Student: The site on the toxin RelG has a lone phenylalanine, set on a strand among aliphatic and charged side chains. What does a binder need there?

The target sequence is MSWTIKIGKKVEKQLSKLDKTIQTRILDFLAEIEKKDNPRVSGHSLKGELGEFWRYRVGDYRIICQIEDGEVTILVIKIAHRREAYKK

The starting design, a three-helix minibinder of 64 residues, is NYLKIIAKLMFDEESIERMKIRIEEIEEELAILRAAGDPAYEDRIEQLEIERDLLKLIIKYVEQ

Tutor: Every structure and outcome here is computed, and none has been checked by experiment. That residue is target Phe53, and the binder's first and third helices meet over it.

Student: The first trial makes Leu3Ser and Glu49Asp in the binder. Leu3, in helix 1, rests on target Ile77, and Glu49, in helix 3, forms a salt bridge with target Arg83. What happens?

Tutor: Computed binding goes down sharply, and no reliable complex emerges. Shorter side chains may lose both contacts, but their effects cannot be separated.

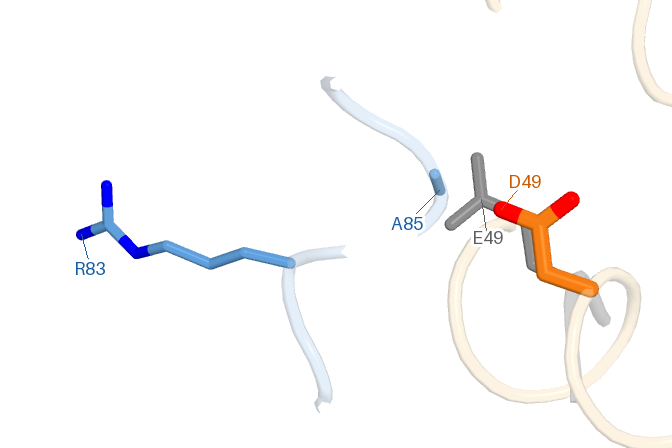
Glu49Asp near target Arg83 and Ala85, with the old side chain gray, the new one orange and target residues blue. Dashes in these pictures mark polar contacts in a single prediction; the text goes by what most predictions agree on, which may be fewer bonds.

Student: What about Leu54Phe and Tyr61Ile, in helix 3? Leu54 lies against target Leu50 and Phe53, while Tyr61 hydrogen-bonds to target Lys10.

Tutor: This is a poorer predicted binder, with an uncertain placement. Isoleucine cannot make that hydrogen bond, and phenylalanine may fit less well than leucine.

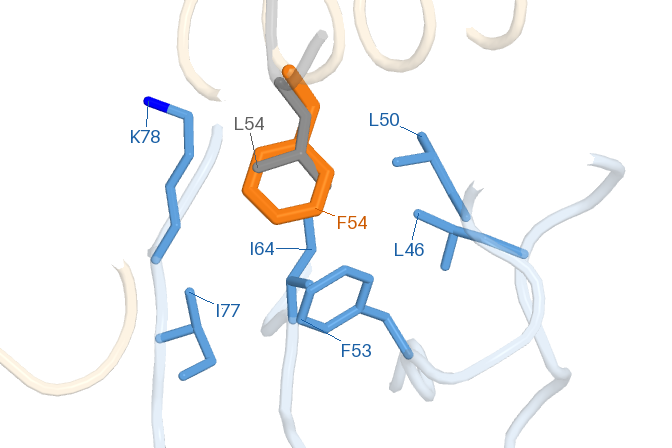
Leu54Phe among target Leu50, Phe53, Ile64 and Ile77.

Student: And Glu46Asn with Leu57Glu, on the same helix? Glu46 pairs with target Arg62 and Arg82, and Leu57 grazes target Lys78.

Tutor: They are predicted to boost binding, and become part of the running best. Asn46 gives up the salt bridges but still touches target Arg82, while Glu57 pairs with target Lys10 and Lys78. An acid probably suits those lysines better than leucine does.

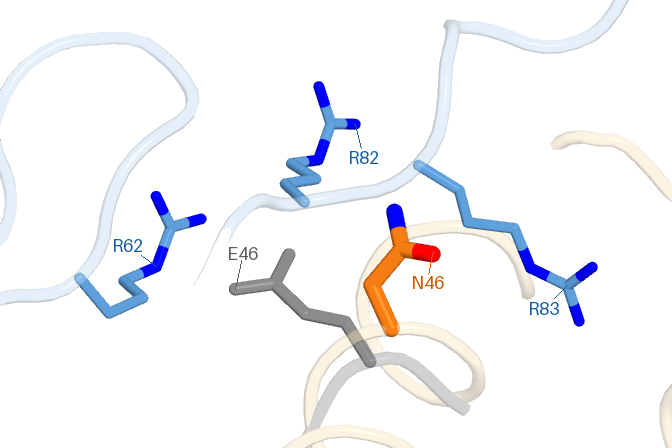
Glu46Asn beside target Arg62, Arg82 and Arg83.

Student: Next come Arg34Lys and Ile50Pro. Arg34, in helix 2, has no lasting contact, and Ile50, in helix 3, sits against target Arg62 and Ala80.

Tutor: The pair is predicted to be strongly deleterious. No dependable pose results, plausibly because proline disrupts the helix as well as removing isoleucine's packing.

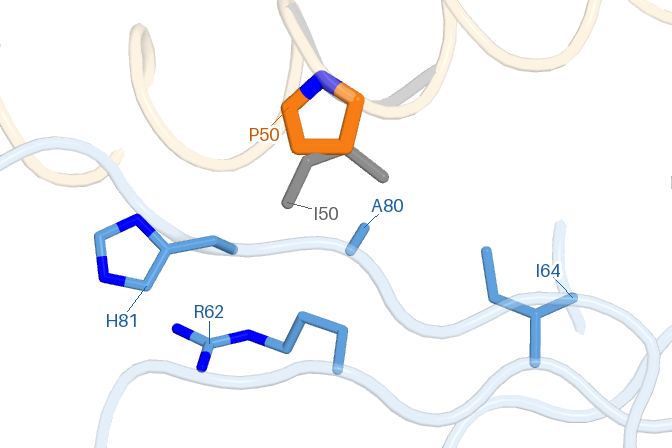
Ile50Pro, laid onto the earlier design's pose, near target Arg62, Ile64 and Ala80.

Student: What of Arg34Tyr, at that same free position, with Leu55Ser? Leu55, in helix 3, leans on target Leu50.

Tutor: Computed binding goes up, and both replacements carry forward. Tyr34 hydrogen-bonds to target Arg83, and Ser55 only brushes target Leu50. Binder Leu54 and Ile58 settle onto target Phe53, with Leu54 leaving target Ile64. Either the new bond or the repacking could be responsible.

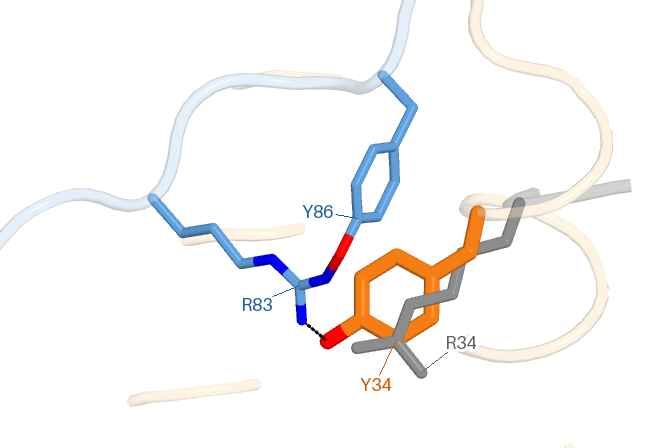
Arg34Tyr near target Arg83 and Tyr86.

Student: Then Tyr34Arg replaces that partner of target Arg83, alongside Glu28Lys at a helix 2 position with no stable contact.

Tutor: Together they are predicted to be neutral, so the running best stands. Lys28 finds no partner, and Arg34 sits near the like charge of target Arg83. This suggests the tyrosine's hydrogen bond is dispensable.

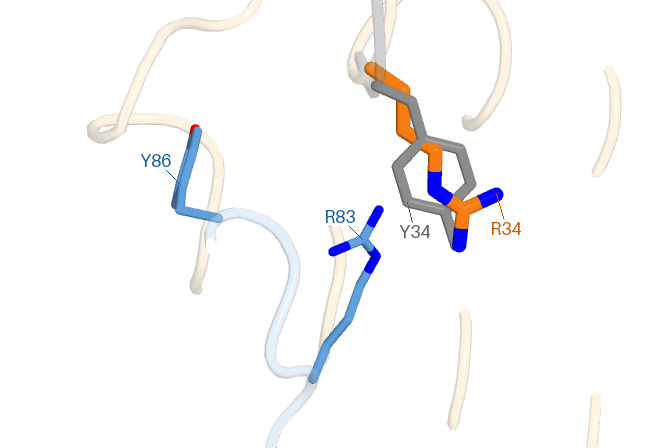
Tyr34Arg near target Arg83 and Tyr86.

Student: How about Ile6Leu and Phe11Asp? Ile6, in helix 1, touches target Phe53, Gln66 and Ile77. Phe11, in the following loop, also meets target Phe53.

Tutor: That is a far poorer predicted binder, without a trustworthy pose. A reshaped side chain and a new charge may both spoil the nonpolar cover over the target's ring.

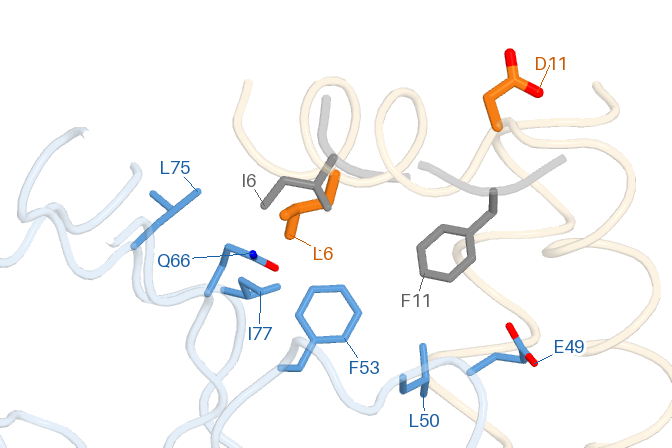
Ile6Leu and Phe11Asp around target Phe53, Gln66 and Ile77.

Student: Suppose Phe11Asp comes with Glu49Trp instead, changing the contacts with target Phe53 and Arg83 respectively?

Tutor: This is predicted to diminish binding. Asp11 makes no lasting contact, and Trp49 lies on target Glu84 and Ala85. Binder Tyr34, Ile45 and Ile50 gain contacts, but Met10 loses target Glu52 and Tyr61 loses target Lys10. The gains apparently fail to repay the lost ring packing and salt bridge.

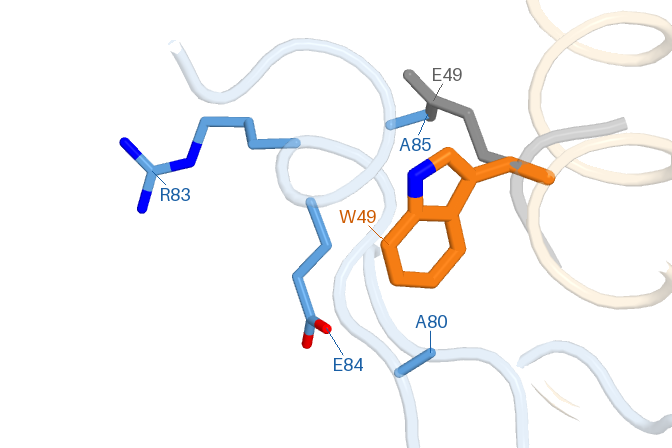
Glu49Trp near target Arg83, Glu84 and Ala85.

Student: And Glu42Asp with Leu54Phe? Glu42, in helix 3, pairs with target Arg82, and Leu54 rests on target Leu50 and Phe53.

Tutor: Computed binding goes down. Asp42 scarcely reaches the arginine. Phe54 keeps leucine's partners and adds target Leu46, Ile64, Ile77 and Lys78, yet binder Ile58 loses target Phe53. The larger ring may displace its neighbor, or the shortened acid may be the cost.

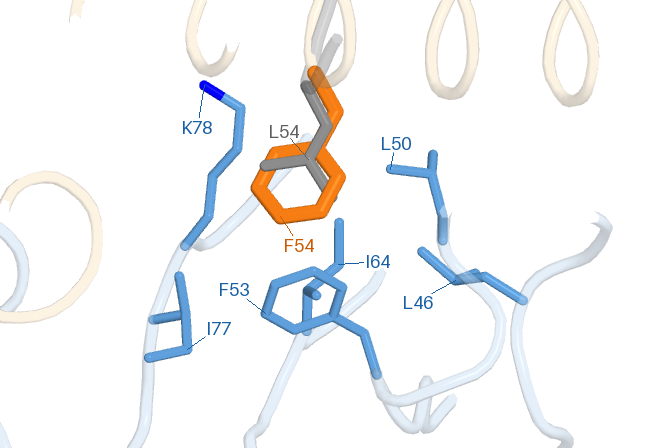
Leu54Phe among target Leu46, Leu50, Phe53, Ile64, Ile77 and Lys78.

Student: What do Phe11Ile and Glu49Asn do to those partners of target Phe53 and Arg83?

Tutor: They are predicted to diminish binding greatly, leaving no credible arrangement. Isoleucine may be a poor substitute for a flat ring, and asparagine has no charge to offer arginine.

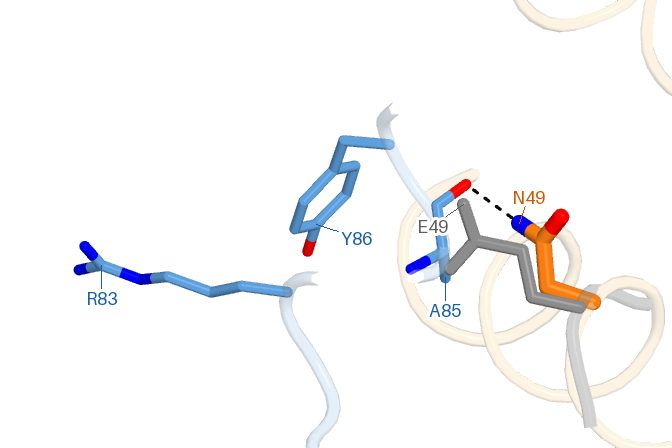
Glu49Asn near target Arg83, Ala85 and Tyr86.

Student: Now Asn1Thr and Ile50Thr. Asn1, at the binder's tip, skims target Lys10, and Ile50 contacts target Arg62 and Ala80.

Tutor: Computed binding goes down steeply. Thr1 rests on the lysine, while Thr50 only grazes target Arg62 and Ile64. Taken with the proline trial, this suggests binder position 50 needs a substantial nonpolar side chain, though neither trial isolates it.

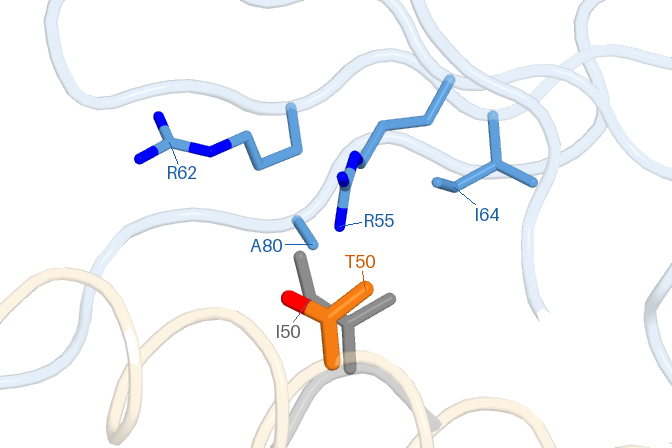
Ile50Thr near target Arg55, Arg62, Ile64 and Ala80.

Student: What about Asn46Glu with Glu49Asp? Asn46 touches target Arg82, and Glu49 has its bridge to target Arg83.

Tutor: Predicted binding is about unchanged, and the running best stays. Asp49 loses steady contact, while Glu46 touches target Arg82 and forms a salt bridge with target Arg62. One bridge may compensate for the other.

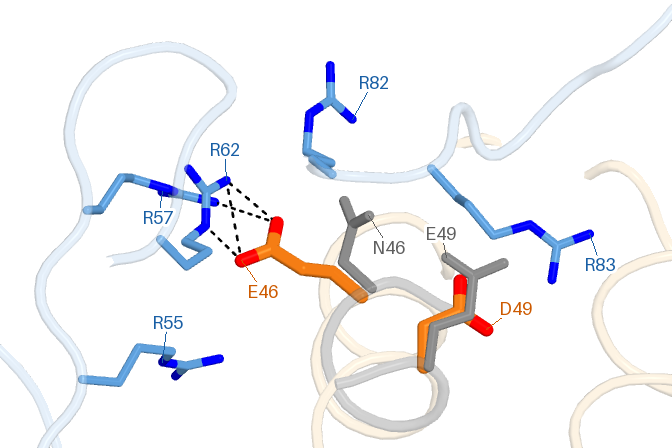
Asn46Glu and Glu49Asp near target Arg62, Arg82 and Arg83.

Student: And Leu54Tyr with Ile58Val? Both helix 3 residues meet target Phe53, and Leu54 also meets target Leu50.

Tutor: The result is a much poorer predicted binder that cannot be placed reliably. Tyrosine probably brings too much bulk, plus a hydroxyl, into a nonpolar patch.

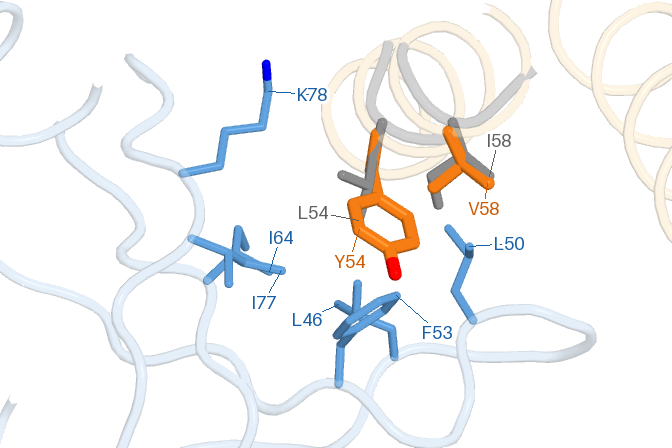
Leu54Tyr and Ile58Val, laid onto the earlier design's pose, near target Leu50, Phe53 and Ile77.

Student: What if Ile58Val accompanies Glu42Ala, altering the contact with target Phe53 and the bridge to target Arg82?

Tutor: That is predicted to be neutral, and neither is kept. Ala42 has no stable contact, Val58 just brushes target Leu50, and binder Glu57 loses its bridge to target Lys10. Valine seems tolerable, which points toward tyrosine in the previous trial. Glu42 seems dispensable too, casting suspicion on Leu54Phe earlier.

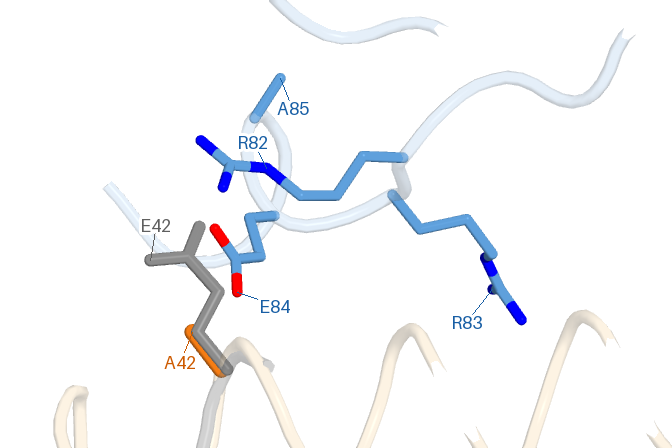
Glu42Ala near target Arg82 and Arg83.

Student: How do Asn1Tyr and Glu49Asp fare? Asn1 lightly touches target Lys10, and Glu49 pairs with target Arg83.

Tutor: They are predicted to be highly deleterious. Tyr1 hardly touches the lysine, Asp49 meets the arginine without a salt bridge, and binder Tyr34 gains target Ala85. An uncompensated loss of the bridge may contribute, but the contacts do not fully explain so large a drop.

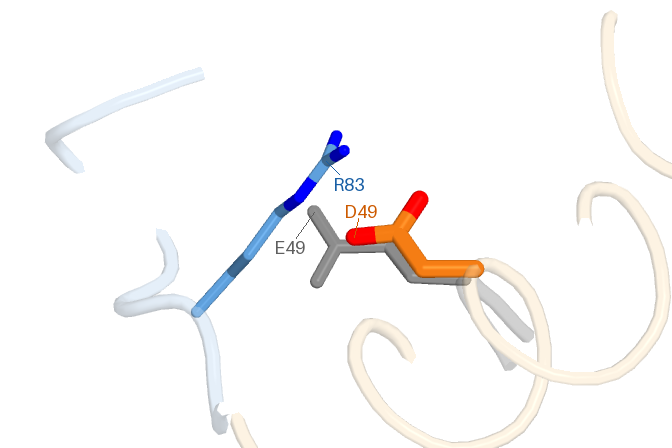
Glu49Asp beside target Arg83.

Student: And Met10Arg with Ser15Arg? Met10, in helix 1, lies against target Glu52. Ser15, in helix 2, hydrogen-bonds to the target's own Glu49.

Tutor: This is a better predicted binder and becomes the running best. Arg10 forms salt bridges with target Glu52 and Glu68. Arg15 pairs with target Glu49 and Glu52 and hydrogen-bonds to the former's backbone, while binder Phe11 gains target Leu50. Long, positive side chains likely suit this acidic patch, although neither replacement earns the credit alone.

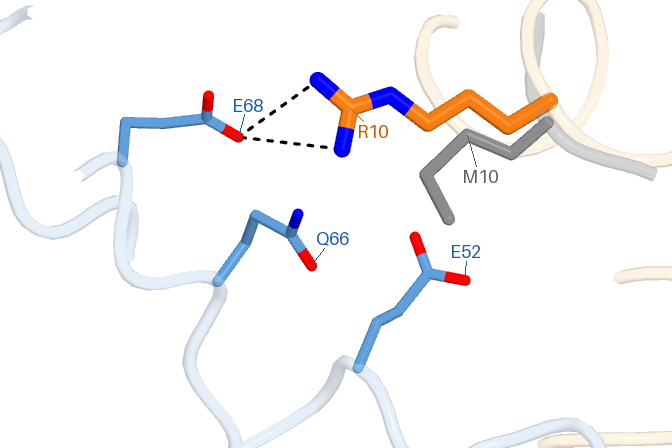
Met10Arg near target Glu52, Gln66 and Glu68.

Student: Which design is best overall?

Tutor: That one, a far better predicted binder than the start. It carries Met10Arg, Ser15Arg, Arg34Tyr, Glu46Asn, Leu55Ser and Leu57Glu.

Its sequence is NYLKIIAKLRFDEERIERMKIRIEEIEEELAILYAAGDPAYEDRINQLEIERDLSKEIIKYVEQ

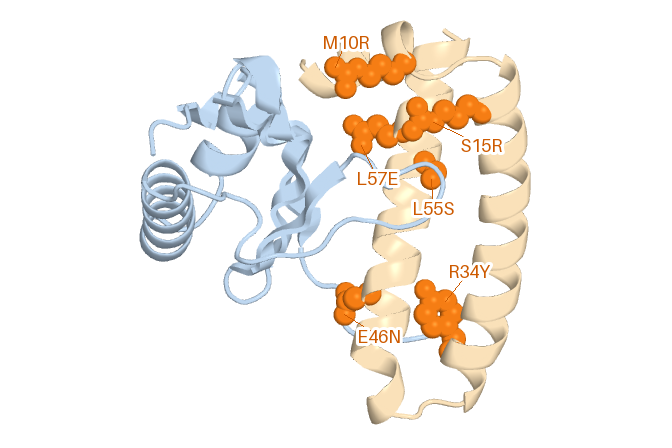
The final complex, with the target pale blue, the binder pale orange and side chains that differ from the start as orange spheres.

Student: So what does RelG want from a binder?

Tutor: The predictions favor a snug nonpolar cover over target Phe53, supplied by binder Leu3, Ile6, Phe11, Leu54 and Ile58, with Ile50 against target Arg62. Around it they favor complementary charges: arginines at binder positions 10 and 15 for the acidic patch, and glutamates at 57 for target Lys10 and Lys78 and at 49 for target Arg83. Binder positions 34 and 42 look more forgiving.

Since the replacements come in pairs, each preference is an inference. On the binder, the predictions argue against aromatic rings at 54, proline or threonine at 50, giving up the ring at 11, and shortening or removing the acid at 49 without a compensating salt bridge.